The binder covered a mostly helical surface of subunit IIA of a PTS fructose transporter from Eubacteriales. This surface combines a hydrophobic patch with acidic side chains and polar loops. All structures and binding effects described here came from computation rather than measurement.

Target sequence: MVGIIVSGHGNFASGLLSTLKLIAGEQENVIGIDFIDGQGSAELKNNIKETINNFGDDIFILTDLAGGSPFTNSVLLKEELINKNIEVISGTNIPMLLEVVLGRDNVELKDLIETAKEAGANGINIFKLKEKQLDDENLNDGI

Starting minibinder sequence: DDLAAIFRDPEAFRRGFRALVPRIQRATRRGGAGYEELREEVRRLARMTDNPDQYAMLMLLIRFLDRQLRRARAQ

The binder's helix 2 lay along target residues L22 to Q27 and V101 to D105. Its helix 4 touched the target's I23, P95, L98 and L102 and formed salt bridges with E99 and E118. Each trial made several replacements in the template, the best design so far, beginning with this one.

## Trial 1

The variant with V21Y, Q25F, F64A and R71Y was predicted to bind far worse than the template. No reliable pose emerged. Binder V21 had rested on target A24, Q25 had hydrogen-bonded to Q27 and the V101 backbone, F64 had covered E99, L102 and G103, and R71 had touched T115. Crowding, lost hydrogen bonds and a cavity at position 64 were all plausible causes.

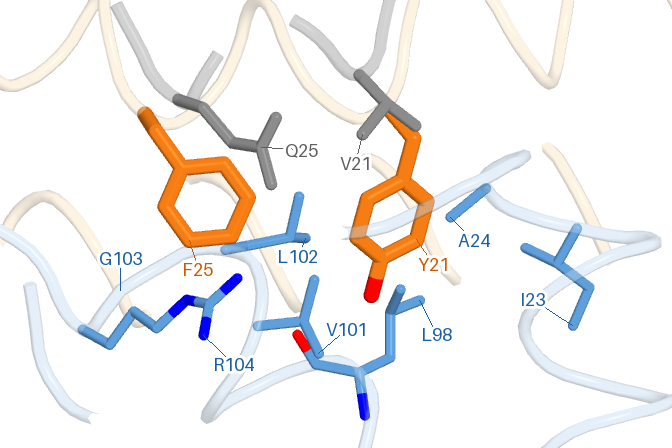
V21Y and Q25F laid onto the template's pose near target A24, V101 and L102, with old side chains gray, new ones orange and target residues blue. These views use one predicted model apiece and draw its polar contacts as dashes; the text counts only contacts that most of the models share.

## Trial 2

Set against the template, R29M, F64Y and R67K came out far worse in the prediction, with no dependable placement. Binder R29 and R67 had formed salt bridges with target D105 and E99. Methionine cannot make such a bridge, and lysine offers fewer hydrogen bonds than arginine. Tyrosine also added a hydroxyl that may have fitted poorly near target L102.

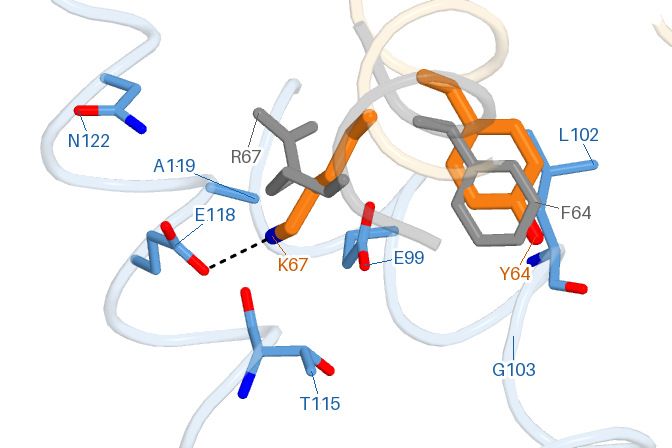
R67K and F64Y near target E99, L102 and E118.

## Trial 3

Predicted binding after I6L, A12E, I24V and Q25K was worse than the template's. Binder V24 still touched target L102, and K25 kept the glutamine's hydrogen bonds. However, the lysine brought a positive charge close to target R104, so repulsion was a possible cost. Binder positions 6 and 12 made no lasting contact.

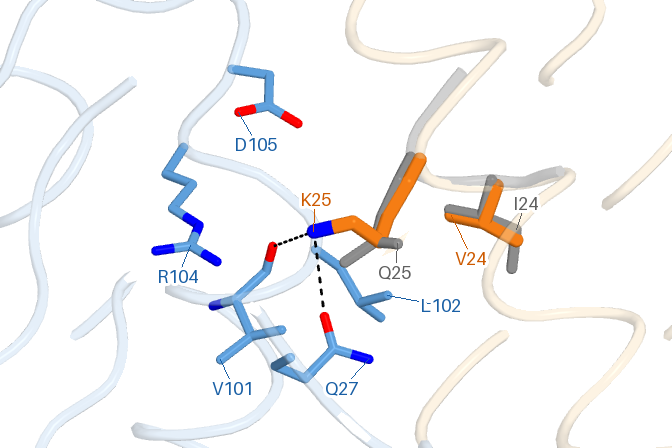
Q25K and I24V near target Q27, L102 and R104.

## Trial 4

When V21I, M57L, F64H and R73A were modeled, the complex was stabilized. Binder I21, one carbon larger than valine, reached target L102 as well as A24. H64 gave up target G103 but kept its packing on E99 and L102 and added a hydrogen bond to E99, suggesting that a polar ring suited this border between acidic and hydrophobic surface.

Binder L57 retained the contact with target I23, and A73 stayed off the interface. All four replacements entered the template.

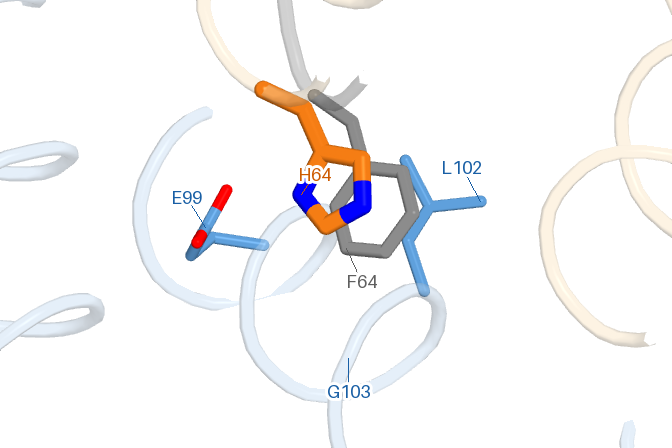
F64H beside target E99, L102 and G103.

## Trial 5

Adopting I24Y, Q25N and I62V brought a large predicted loss of binding and left the pose uncertain. Binder I24 and I62 had packed against target L102 and L139. Tyrosine may have been too bulky, while asparagine, shorter than glutamine, may have fallen short of target Q27 and the V101 backbone.

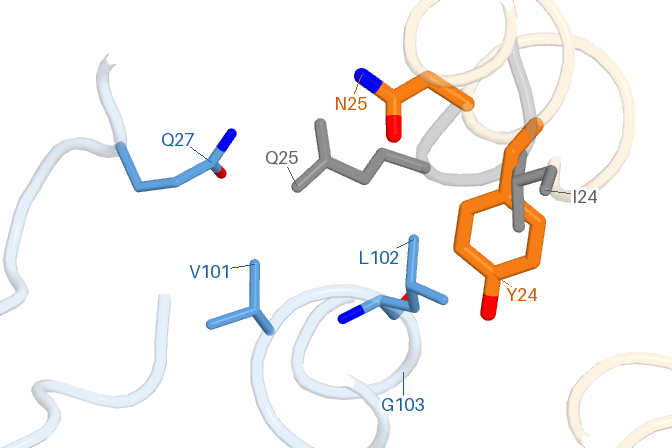
Q25N and I24Y laid onto the template's pose near target Q27, V101 and L102.

## Trial 6

The variant with T28A, M59N, R63G and Q68M was predicted to bind better. The pose shifted: binder A28 lost threonine's hydrogen bond to the target L102 backbone and rested on N106. Binder M68 packed against target V107, whereas glutamine had only grazed E99 and T115, so a new hydrophobic pairing may have helped.

Binder positions 59 and 63 let go of target L139 and N122, while L61 gained L102 and Q25 lost its bond to Q27. The four replacements were carried forward together.

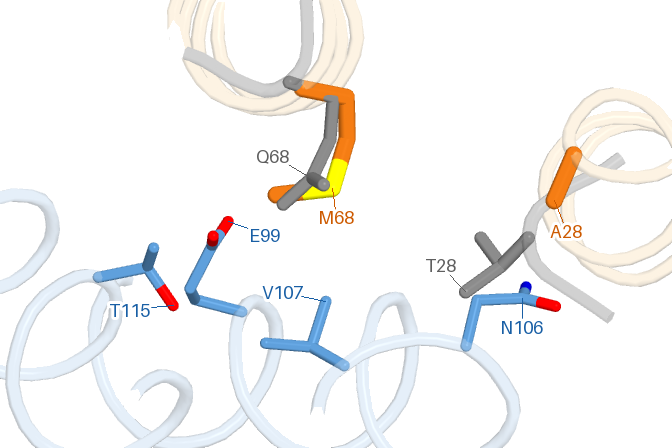
T28A and Q68M near target N106 and V107, with the old binder laid onto the new pose.

## Trial 7

Compared with the new template, R14D, A28D, L61I and R67G fared far worse in the model, which gave no convincing pose. Glycine erased binder R67's salt bridge to target E99 and its packing on T115, E118 and A119. The two aspartates also made the binder more negative, probably a drawback against this acidic surface.

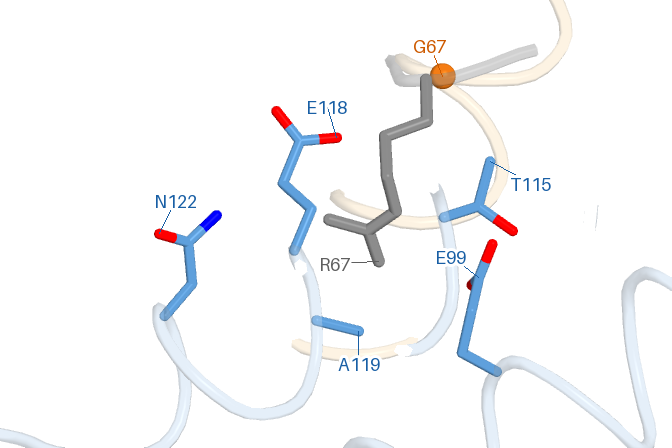
R67G near target E99, T115, E118 and A119.

## Trial 8

Computed binding after R14H, R67E and R70M fell far below the template's, and the binder could not be placed reliably. Binder R14 had only brushed target L22, but R67 and R70 had paired with E99 and E118. Removing both salt bridges and facing those glutamates with another glutamate was the likelier explanation.

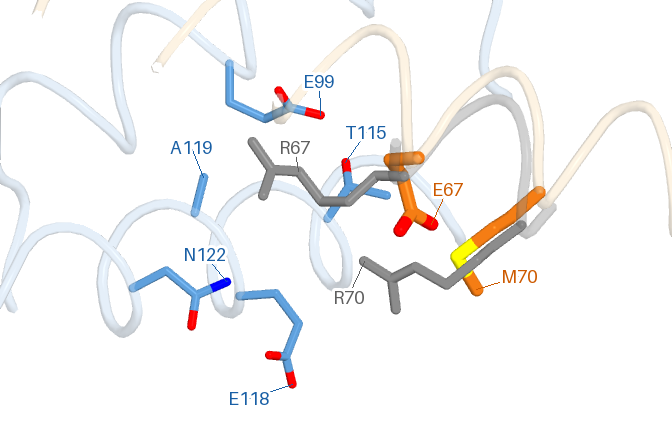
R67E and R70M near target E99 and E118.

## Trial 9

Modeling I21V, I24V, H64F and M68Q destabilized the complex. Three of these restored starting residues. Binder V21 no longer reached target L102, F64 lacked the hydrogen bond to E99, and Q68 only skimmed V107, while position 24 remained marginal. The result supported the earlier changes as a group, without separating their contributions.

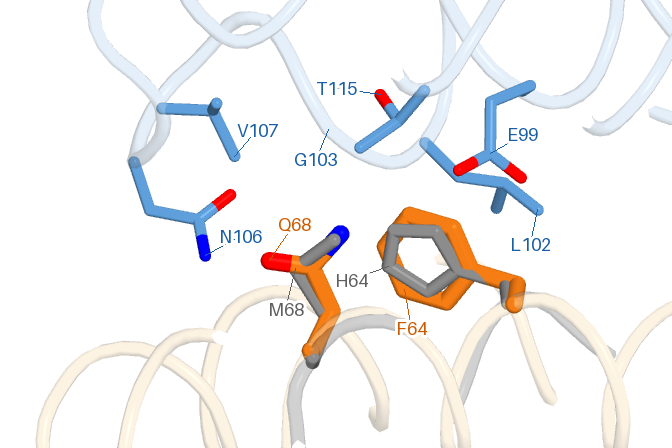
H64F and M68Q near target E99, L102 and V107.

## Trial 10

Taking on F17N, R18M, I21W and I24V led to a predicted loss of binding. Binder W21 added target L98 to its contacts, and V24 packed on L102. However, N17 retained little of phenylalanine's contact with target I23, and M18 lost arginine's hydrogen bond to the L22 backbone. Those losses may have outweighed the extra packing.

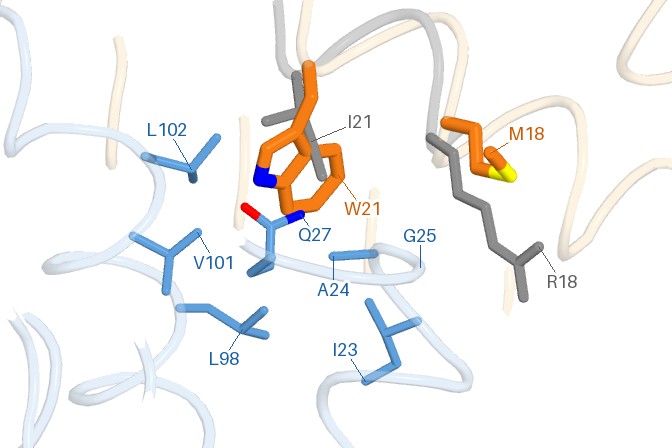
I21W and R18M near target A24, G25, L98 and L102.

## Trial 11

The variant with P22A, A33E and E40A was predicted to bind better. None of these positions held a steady target contact before or after. Elsewhere, binder I24 regained target L102, Q25 returned to Q27 while releasing V101 and N106, A28 met D105, and L61 loosened from L102.

The contacts did not clearly explain the gain, although exchanging proline for alanine may have steadied helix 2. All three replacements joined the template.

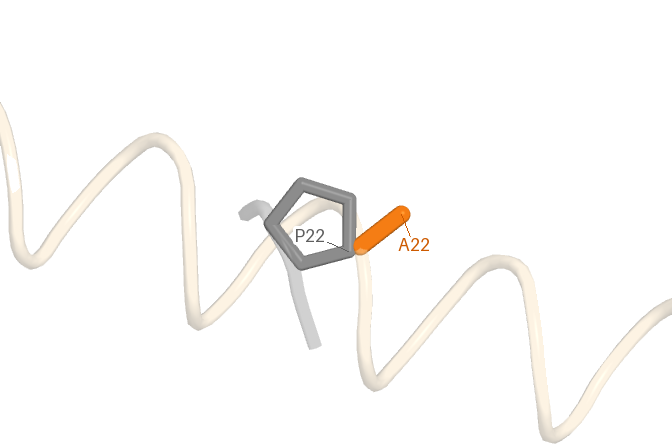
P22A, with no target residue close enough to be drawn.

## Trial 12

Against this template, F17M, Q25F, L61R and M68F gave a far worse prediction and no trustworthy pose. Binder F25 could not reproduce glutamine's hydrogen bond to target Q27, and R61 placed a charge near hydrophobic L102. The other replacements reshaped side chains that had packed on target I23, V107 and T115, so several faults may have combined.

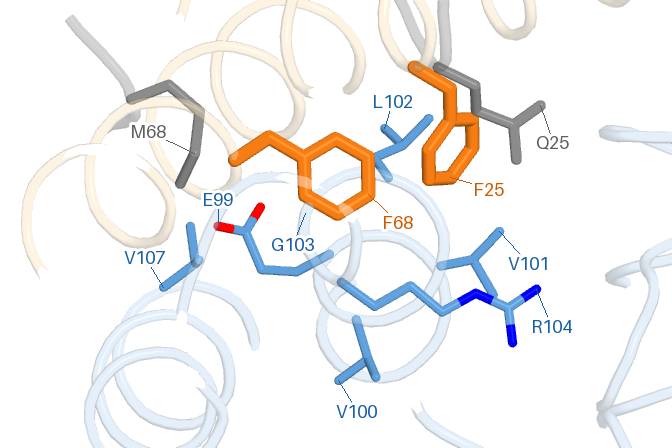
Q25F and M68F laid onto the template's pose near target V101, L102 and V107.

## Trial 13

Predicted binding after F17I, R18I, I24A and L60W was far worse than the template's. Binder W60 extended from target P95 and L98 to E99 and L102, but helix 2 lost much of its grip. Binder positions 17 and 24 only grazed target I23 and L102, and I18 lacked arginine's hydrogen bonds to the K21 and L22 backbone. Again, a larger side chain apparently failed to offset losses elsewhere.

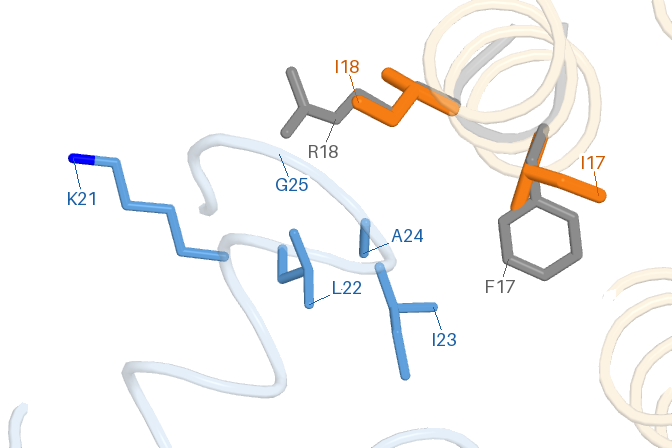
R18I and F17I near target K21, L22, I23 and A24.

## Trial 14

With A28T, L57A, H64F and M68Q, the modeled complex became less stable. Binder T28 recovered its hydrogen bond to the target L102 backbone. Meanwhile, A57 lost target I23, F64 lost the hydrogen bond to E99, and Q68 made only glancing contact with V107 and T115. The recovered bond was seemingly too little compensation.

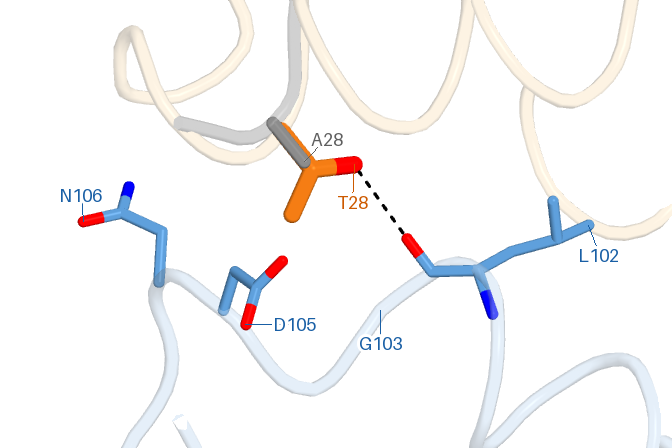
A28T near target L102, G103 and D105.

## Trial 15

Introducing Y35F, L61F, R67G and R70Q caused a large predicted drop in binding, with no settled pose. Binder Y35 lost the hydroxyl that had allowed a hydrogen bond to target N106, and both arginine bridges to E99 and E118 were removed. Every variant lacking R67 had fared far worse, suggesting that it mattered, although it was never replaced alone.

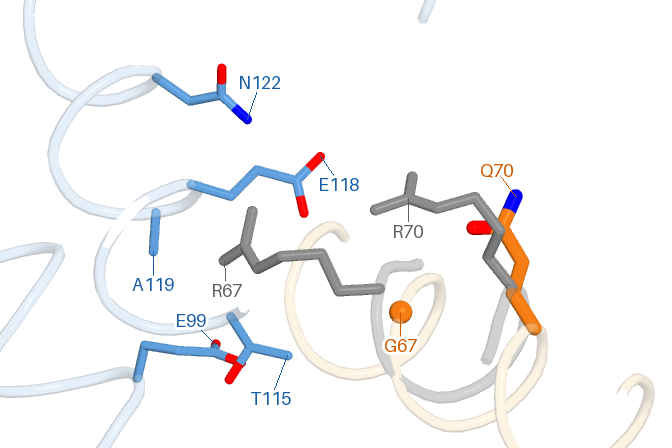
R67G and R70Q near target E99 and E118.

## Trial 16

The variant with R18E, L57F and L61R was predicted to bind far worse, and its placement was unresolved. Binder R18 had hydrogen-bonded to the backbone of target K21 and L22, where glutamate could not act as a donor. F57 may also have crowded target I23, and R61 again put a charge near L102.

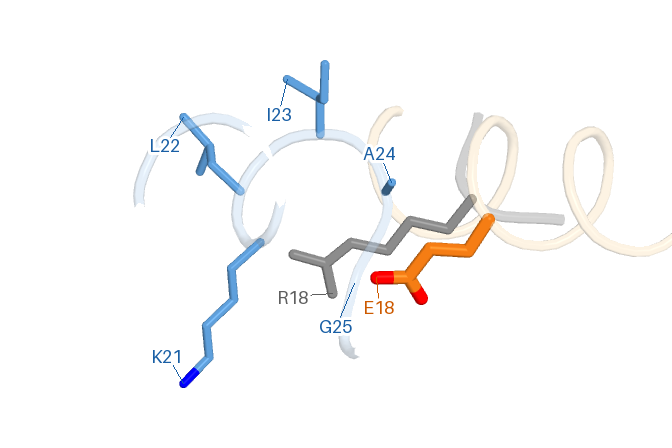
R18E laid onto the template's pose near target K21 to G25.

## Trial 17

Relative to the template, D1S, E41L and R71L left computed binding about the same, and they were not kept. Binder L71 gave up the salt bridge to target D111 and only brushed D111 and V107, while positions 1 and 41 stayed off the interface. That bridge appeared dispensable, although new contacts, including binder R67 with target T115, may have compensated.

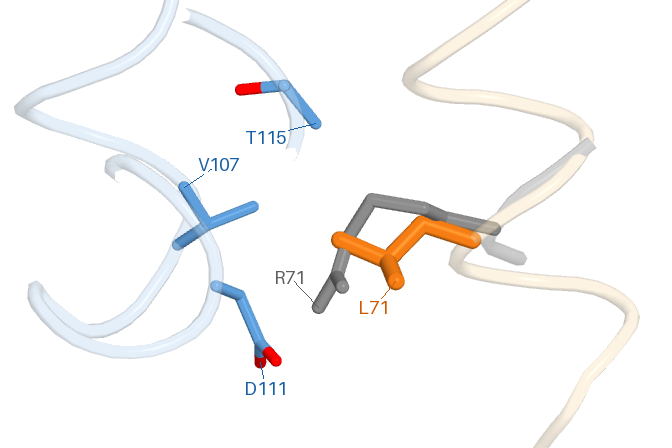
R71L near target V107, D111 and T115.

## Trial 18

Modeled binding after Q25P, A28T, H64F and M68Q was far below the template's. Binder P25 lost the hydrogen bond to target Q27 and may have distorted helix 2, since proline lacks a backbone NH. Nearby, T28 rested on target N106, and R29 lost its bridge to D105. Binder F64 and Q68 again gave up the E99 hydrogen bond and firm V107 packing.

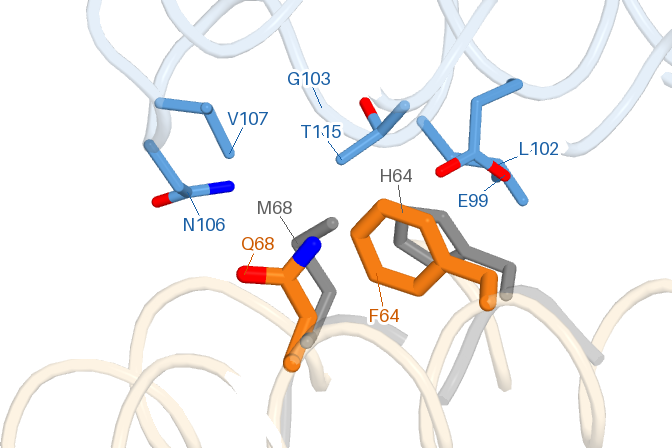
H64F and M68Q near target E99, L102 and V107.

## Trial 19

When D9S, R15A, A28T and M68K were modeled, the complex was destabilized. Binder T28 bonded to the target L102 backbone, and positions 9 and 15 made no steady contact. K68 left target V107 and T115 and merely grazed G103, while binder Y35 and R71 lost their bonds to N106 and D111. Losing methionine's hydrophobic packing plausibly contributed.

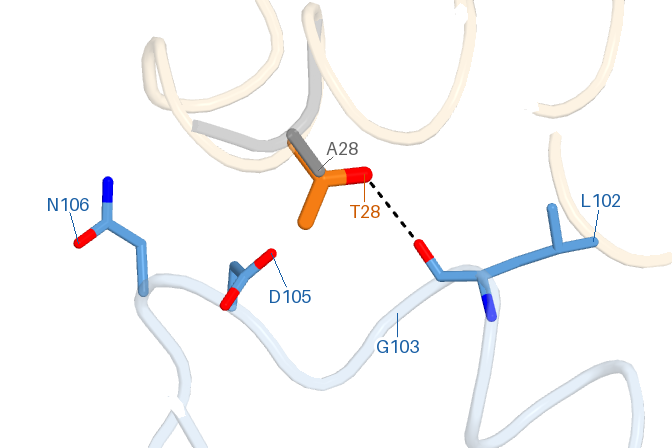
A28T near target L102, G103, D105 and N106.

## What the target wanted

The best design came from trial 11 and was predicted to bind far better than the start, with a confidently modeled interface. It carried V21I, P22A, T28A, A33E, E40A, M57L, M59N, R63G, F64H, Q68M and R73A.

Final sequence: DDLAAIFRDPEAFRRGFRALIARIQRAARRGGEGYEELRAEVRRLARMTDNPDQYALLNLLIGHLDRMLRRAAAQ

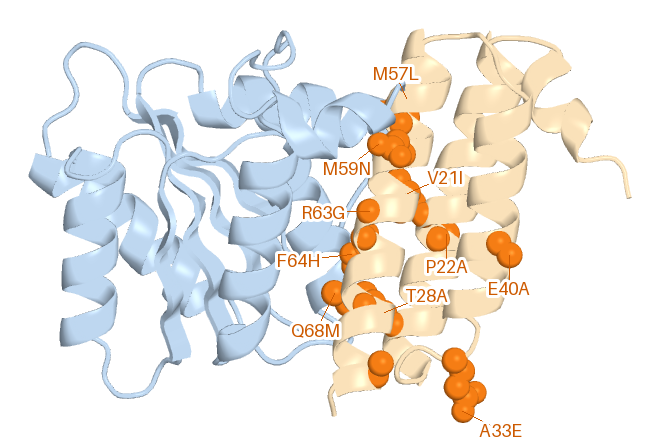
The final complex, with the target pale blue, the binder pale orange and side chains that differ from the start shown as orange spheres.

Because replacements came in groups, the preferences at individual positions remained inferences. The predictions favored hydrophobic side chains over the target's nonpolar patches: binder F17 and L57 on I23, I21 on A24 and L102, I24 on L102, L60 on P95 and L98, and M68 on V107 and T115. Small alanine was favored at binder position 28.

Around this core, they favored hydrogen bonds from binder R18 to the target's K21 and L22 backbone, Q25 to Q27, Y35 to N106, and H64 to E99. Binder arginines 29, 67 and 70 matched target D105, E99 and E118, whereas R71 seemed more negotiable.

The predictions disfavored variants that removed R18, Q25 or R67, shrank the hydrophobic contacts, or placed like charges face to face. Larger aromatic side chains did not rescue designs that had surrendered other contacts.